# Substitutions in a minibinder against a Bradyrhizobium histidinol phosphate phosphatase

The target was a histidinol phosphate phosphatase from Bradyrhizobium, or possibly one domain of it. The site ran along its helical N-terminal region, where hydrophobic side chains lay among charged ones. The binder had 87 residues and three helices.

Target sequence: MSTDQLWALHEQVAAELTQRIVSEKATLEDRLRKLRSSDEAAKPDRSRRPYPKVLPKYRNPKNPGETWSGRGKRPLWLTKRLGAGSKLDDFLIDRPGRKRR

Starting binder: SSEEEKEIARVRRELIEEFASRLKKVFAKIPEEKLDAMDKAFETFFKKLREKGEELKKSGDASAKKMFKAYREIADELFKELEKLIQ

Structure prediction before any mutation:
Amino acid sequence: MSTDQLWALHEQVAAELTQRIVSEKATLEDRLRKLRSSDEAAKPDRSRRPYPKVLPKYRNPKNPGETWSGRGKRPLWLTKRLGAGSKLDDFLIDRPGRKRR
Amino acid sequence: SSEEEKEIARVRRELIEEFASRLKKVFAKIPEEKLDAMDKAFETFFKKLREKGEELKKSGDASAKKMFKAYREIADELFKELEKLIQ
């Protein structure tokens, strides 16, 4: 087996071990949530509201968890992007019927 | 050869299945307050895997057999740490 073949095998095995850790961790977290939901069956949580308090208007396309409602203080991720030459419209969350320019 | 490739595939599969089985056993017992310590143990595991991969890339006497042996040893260290968390 060549050094290149051995390296490829290493990367594949390491990725599979990583995937198993991620999968089993997600299973564990889901089980813990279900135990909390069973314990919380008589208690409301945030998911009982029909929709979010404030809907996000902008999202970082490279990091979807980074959003902004368009209200209040502008987040640093957006300020950096605007300073780098991006336009605010580039980050608008797509909606049905939205006219694109 | 085809026989060598089949043996490598078999050992790889056994390694991964054994690893997953050990994960399930430990994760069935880990208390919620130990999740952060668990994450730190995984960080050490990934660091050792990467270091081993770089050693294999440099080494002239590396083999799939030595690689699988090293992974088993690194996994044993991980599970030793995880088992401390479930005491």

Every structure and binding effect described here was predicted by computation, not measured. Each mutant was made from, and compared with, the best design so far, called the incumbent.

## p.Glu32Trp

Binder Glu32, in helix 2, lay against target Leu32 and formed a salt bridge with target Arg36. Tryptophan was predicted to be neutral and was not retained. It kept the leucine contact without the bridge, suggesting that this charge pair was dispensable.

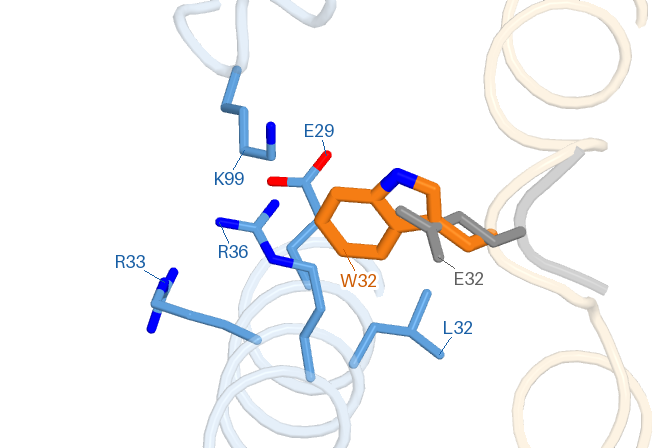
The p.Glu32Trp substitution, old side chain gray and new orange, with target residues including Leu32 and Arg36 in blue. Here and below, any dashes link polar atoms that lie close in one sampled model; only those that persist from model to model count as bonds in the text.

## p.Ile30Met/p.Pro31Lys

Neither of these binder loop residues had a steady target contact. The pair of substitutions was predicted to be beneficial, and the mutant became the incumbent. Met30 packed against target Leu28 and made a backbone hydrogen bond to target Arg31, while Lys31 remained unengaged. Either the added contacts or a backbone freed from proline could have helped.

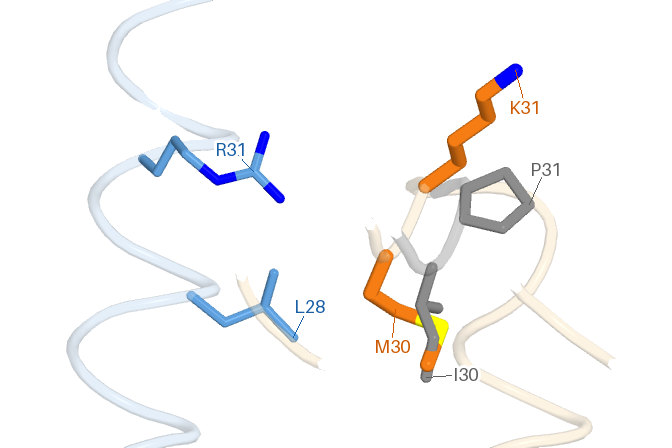
The p.Ile30Met/p.Pro31Lys substitutions with target Leu28 and Arg31.

## p.Phe27Leu

In binder helix 1, Phe27 touched target Glu24, Lys25 and Leu28, with a backbone hydrogen bond to target Arg31. Leucine, predicted to be beneficial, was carried forward. It preserved these contacts, while binder Ala28 gained a backbone hydrogen bond to target Arg31, and binder Leu35 and Phe45 reached target Leu28 and Leu17, respectively. The smaller side chain probably let the helices settle closer.

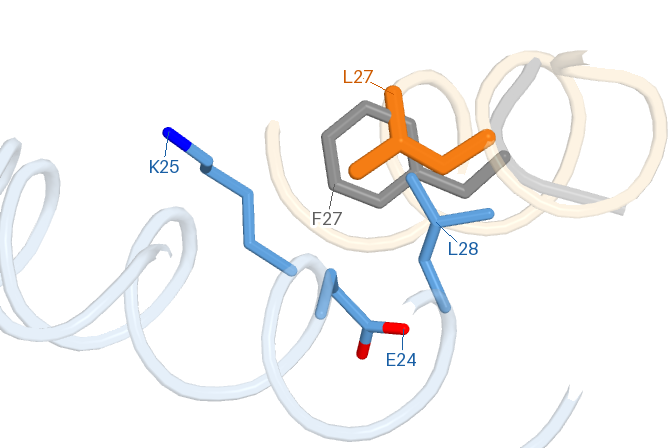
The p.Phe27Leu substitution with target Glu24, Lys25 and Leu28, the old binder superimposed on the new pose.

## p.Phe19Met/p.Lys24Glu/p.Glu43Asn/p.Met67Phe

Binder Phe19 contacted target Leu17, Arg20 and Ile21, and binder Lys24 met target Glu24. Binder Glu43 had no steady partner, while Met67, in helix 3, covered target Leu6, Leu9 and His10. The combination was predicted to be strongly deleterious and was discarded.

Met19 retained only target Leu17, which binder Leu15 no longer touched, and the new glutamate merely grazed target Glu24. Phe67 added target Val13. Thinner packing around target Leu17 was a plausible cause, although no substitution was isolated.

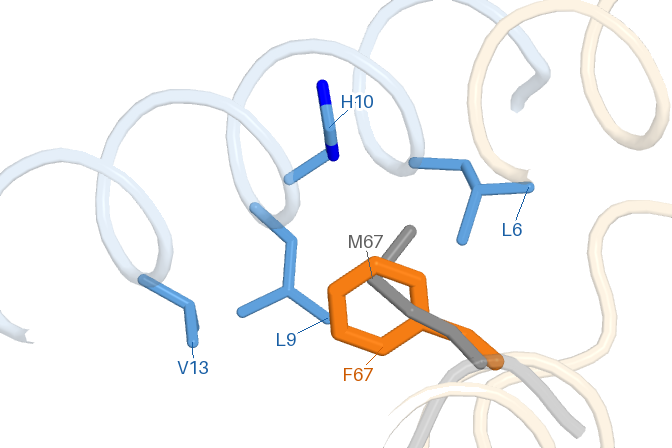
The p.Met67Phe substitution with target Leu6, Leu9, His10 and Val13.

## p.Lys57Thr

Lys57, in binder helix 2, rested on target Trp7. The predicted effect was neutral, so the incumbent stood. Threonine touched both target Trp7 and Leu6, implying that a long, positive side chain was unnecessary here.

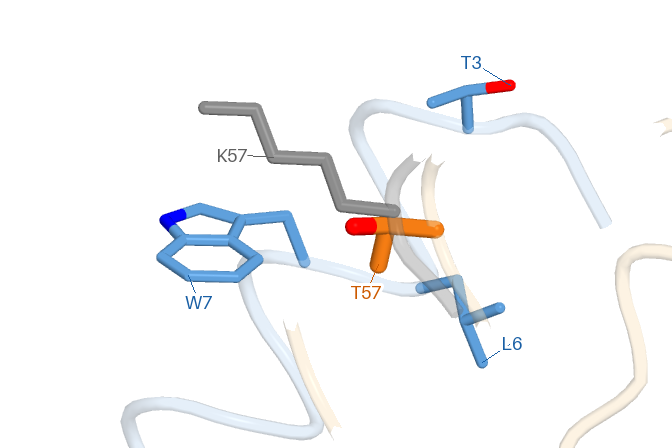
The p.Lys57Thr substitution with target Thr3, Leu6 and Trp7.

## p.Ser63Thr

Binder Ser63, in a loop, only brushed target Leu6. Threonine was predicted to be neutral and was set aside. Its contact was equally marginal, so the extra methyl group apparently found little to pack against.

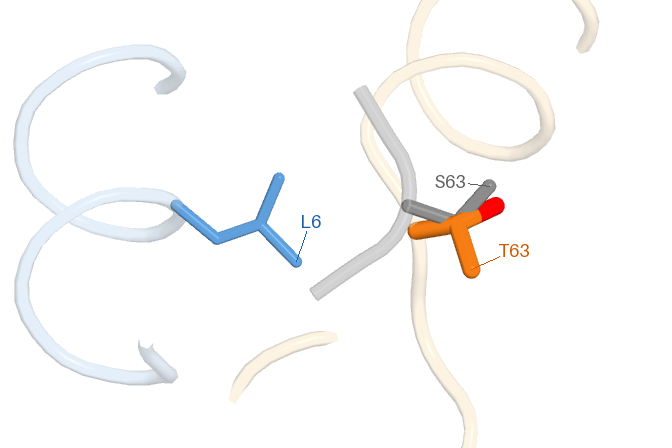
The p.Ser63Thr substitution with target Leu6.

## p.Leu35Gln

From binder helix 2, Leu35 packed against target Leu28 and Leu32. Glutamine was predicted to be severely deleterious, and leucine stayed. The complex could not be modelled reliably, leaving the new contacts unknown. A polar amide probably suited the two target leucines poorly.

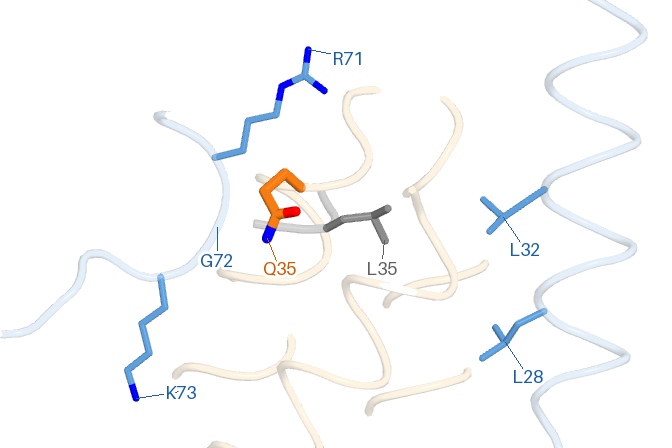
The p.Leu35Gln substitution with target residues including Leu28 and Leu32.

## p.Leu15Ala

Leu15, in binder helix 1, lay against target Leu17. Truncation to alanine was predicted to be strongly deleterious and was rejected. No trustworthy bound arrangement emerged. A methyl group was presumably too short to maintain the hydrophobic packing.

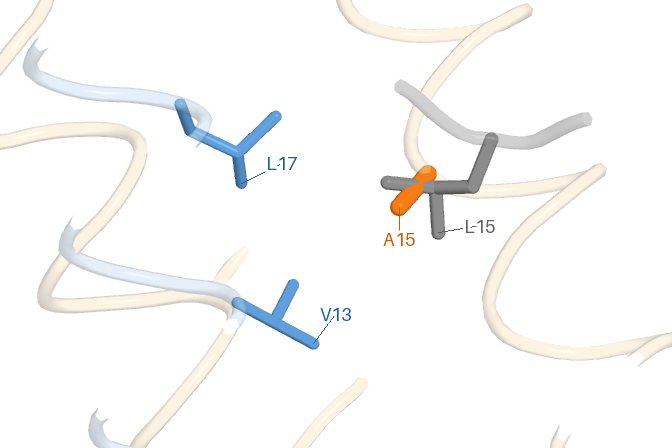
The p.Leu15Ala substitution with target Val13 and Leu17, the mutant superimposed on the earlier pose.

## p.Asp36Asn

Binder Asp36, in helix 2, made no lasting target contact. Removing its charge was predicted to be neutral, leaving the incumbent unchanged. Asparagine also lacked a partner, consistent with a position contributing little to the interface.

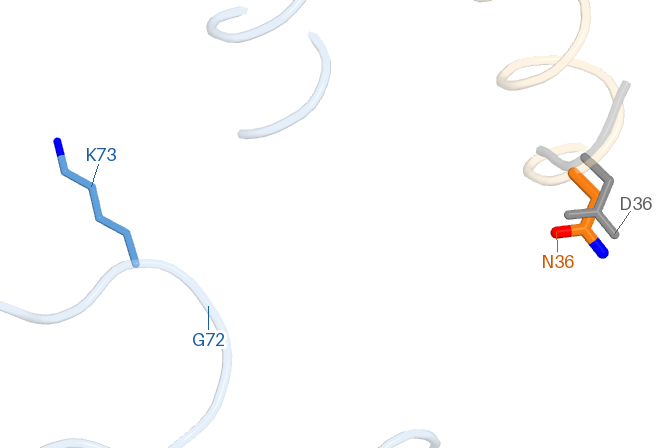
The p.Asp36Asn substitution with target Gly72 and Lys73.

## p.Leu35Tyr/p.Asp39Trp

Binder Leu35 touched target Leu28 and Leu32, and Asp39, one turn along, formed a salt bridge with target Lys25. Together the aromatic replacements were predicted to be highly deleterious, and neither was kept. Tyr35 retained both leucine contacts and added target Glu29, while Trp39 lay against Lys25 without pairing its charge. Crowding may have outweighed the extra contact, but either substitution could have been responsible.

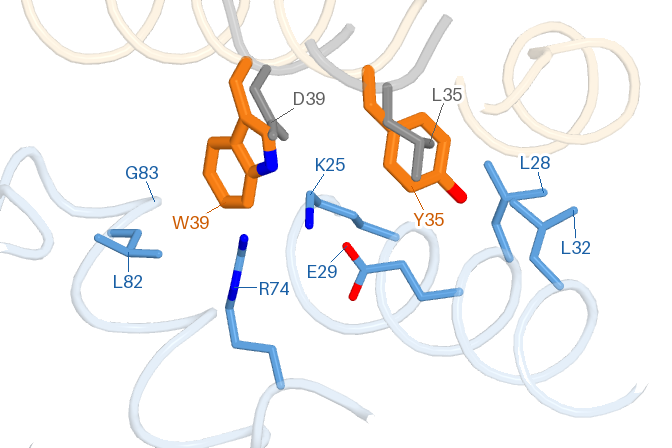
The p.Leu35Tyr/p.Asp39Trp substitutions with target residues including Lys25, Leu28, Glu29 and Leu32.

## p.Phe19Ser

The ring of binder Phe19, in helix 1, spanned target Leu17, Arg20 and Ile21. Serine was predicted to be deleterious and was dropped. It scarcely reached Leu17, and binder Leu15 lost that same partner, although binder Phe68 gained target Val13. As with the earlier methionine, removing the ring appeared to loosen neighbouring packing.

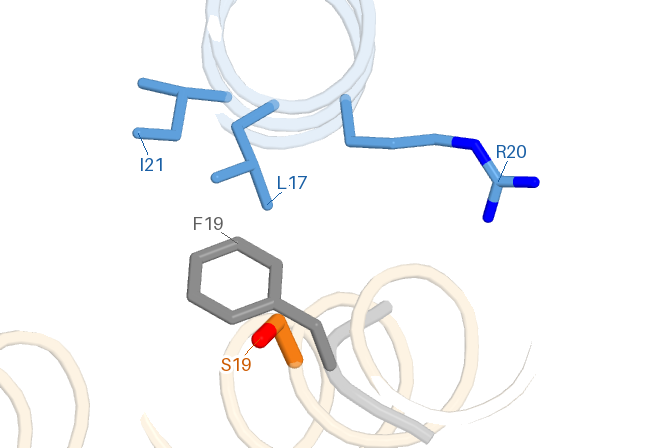
The p.Phe19Ser substitution with target Leu17, Arg20 and Ile21.

## p.Leu27Trp/p.Lys57Tyr

Binder Leu27 contacted target Glu24, Lys25, Leu28 and, through a backbone hydrogen bond, Arg31; binder Lys57 touched target Trp7. This mutant was predicted to be strongly deleterious, so the incumbent remained.

Trp27 added target Ile21, and Tyr57 added target Thr3 and a hydrogen bond to target Asp4. Contacts also appeared with target Arg49 and Tyr51. However, binder Ala28, Leu35 and Met38 lost target Arg31, Leu28 and Lys25, respectively. The first two losses reversed gains from p.Phe27Leu, suggesting excess bulk at position 27, though tyrosine could have contributed.

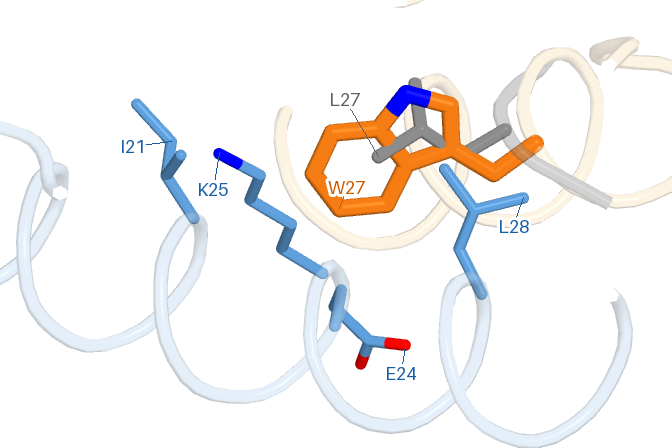
The p.Leu27Trp substitution with target Ile21, Glu24, Lys25 and Leu28, the old binder superimposed on the new pose.

## p.Lys52Leu/p.Lys57Arg/p.Lys66Glu/p.Tyr71Leu

Binder Lys52 (helix 2) and Lys66 (helix 3) had no steady contacts, and Lys57 lay on target Trp7. Binder Tyr71 (helix 3) packed against target His10 and Val13, hydrogen bonding to the histidine. Predicted to be beneficial as a set, all four substitutions entered the incumbent.

Leu52 now touched target His10, Leu71 kept only Val13, Arg57 retained Trp7, and Glu66 stayed free. Binder Leu49 gained a backbone hydrogen bond to His10 and binder Leu56 reached target Leu6 and His10, while binder Ile16 lost target Leu17. Repacking around the histidine was the likely benefit, though no single substitution could be credited.

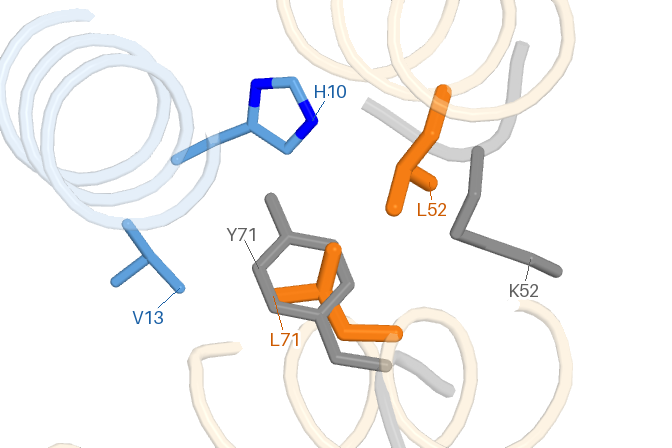
The p.Lys52Leu/p.Tyr71Leu substitutions with target His10 and Val13.

## p.Arg12Phe/p.Ile16Tyr/p.Leu23Lys/p.Phe42Ile

Binder Arg12 touched target Leu9 and Val13, hydrogen bonded to Gln12 and paired with Glu16, which binder Ile16 also contacted. Binder Leu23 met target Arg20, Ile21 and Glu24, and binder Phe42 met target Ile21 and Lys25. The set was predicted to be severely deleterious and was discarded. Without a dependable model of the complex, the cause remained uncertain; lost polar bonds and disrupted packing around target Ile21 were both candidates.

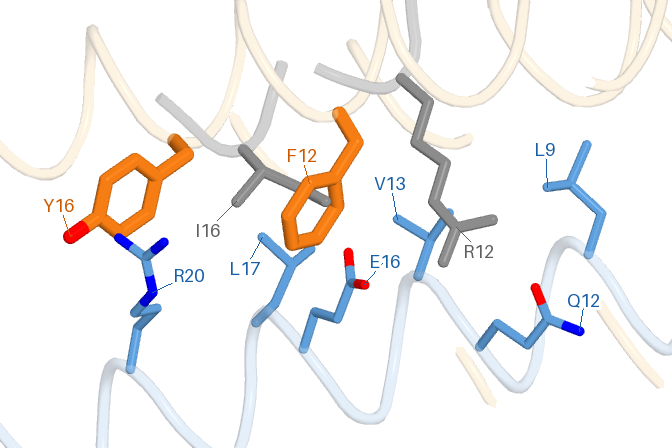
The p.Arg12Phe/p.Ile16Tyr substitutions with target residues including Gln12 and Glu16, the mutant superimposed on the earlier pose.

## p.Ile8Val/p.Ile16Glu/p.Asp39Gln/p.Leu49Thr

Binder Ile8, Ile16 and Asp39 engaged target Leu9, Glu16 and Lys25, respectively, while binder Leu49 contacted target His10 and Ala14. The net effect was predicted to be neutral, and nothing was adopted.

Val8 hardly reached Leu9, and Thr49 kept only the backbone bond to His10. The new glutamate approached the like-charged target Glu16, which lost its bridge to binder Arg12. A hydrogen bond from Gln39 to Lys25 and new packing of binder Leu71 on His10 may have compensated, but the contacts did not fully explain the tolerance.

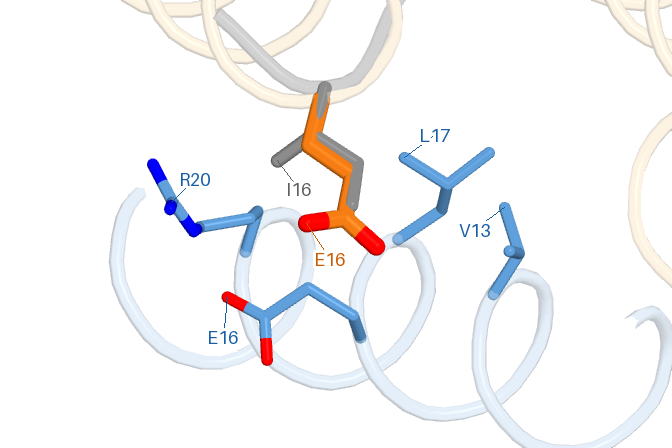
The p.Ile16Glu substitution with target Val13, Glu16, Leu17 and Arg20.

## p.Ile8Ala

Early in binder helix 1, Ile8 touched target Leu9. Alanine was predicted to be neutral and was not retained. The contact disappeared, suggesting, as valine had, that this peripheral packing mattered little.

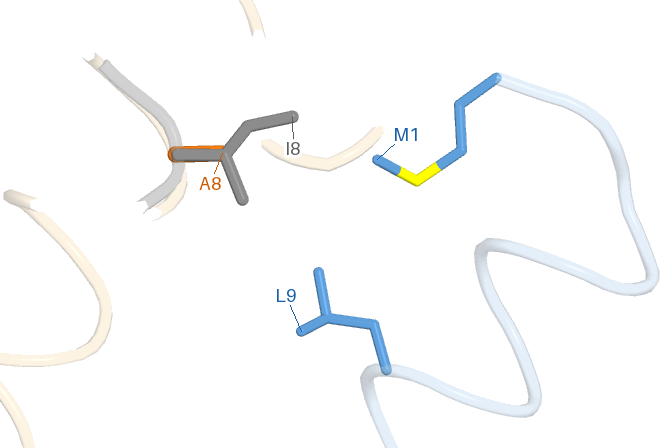
The p.Ile8Ala substitution with target Met1 and Leu9.

## The resulting design

The best design carried p.Phe27Leu/p.Ile30Met/p.Pro31Lys/p.Lys52Leu/p.Lys57Arg/p.Lys66Glu/p.Tyr71Leu. It was predicted to be far better than the starting binder, with a confidently modelled interface.

Final binder: SSEEEKEIARVRRELIEEFASRLKKVLAKMKEEKLDAMDKAFETFFKKLRELGEELRKSGDASAKEMFKALREIADELFKELEKLIQ

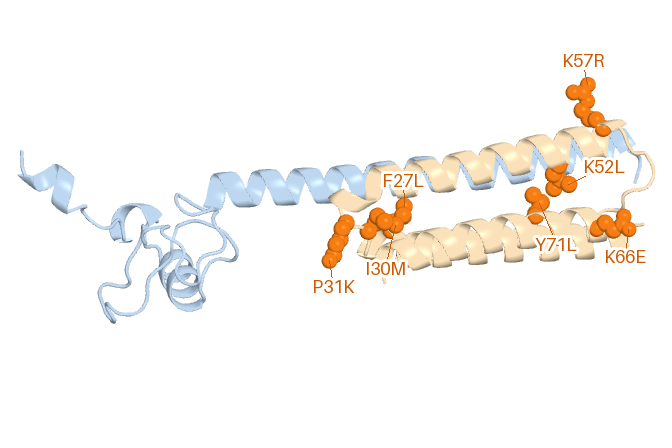
The final complex, with the target pale blue, the binder pale orange and side chains differing from the start as orange spheres.

The predictions favored a hydrophobic binder face fitted along the target helix. The clearest evidence supported binder Leu15 and Phe19 around target Leu17, Leu35 against target Leu28 and Leu32, and leucine rather than an aromatic residue at binder position 27. Binder Met30 beside target Leu28, and Leu52 and Leu71 near target His10 and Val13, were favored within combinations. Binder Leu23 and Phe42 covered target Ile21 but were never tested alone.

Binder positions 8, 32, 36, 57 and 63 tolerated the single substitutions tried. The predictions argued against shortening the central hydrophobic side chains, making them polar or, less certainly, adding bulky rings near target Lys25 and Leu28, even where new contacts resulted.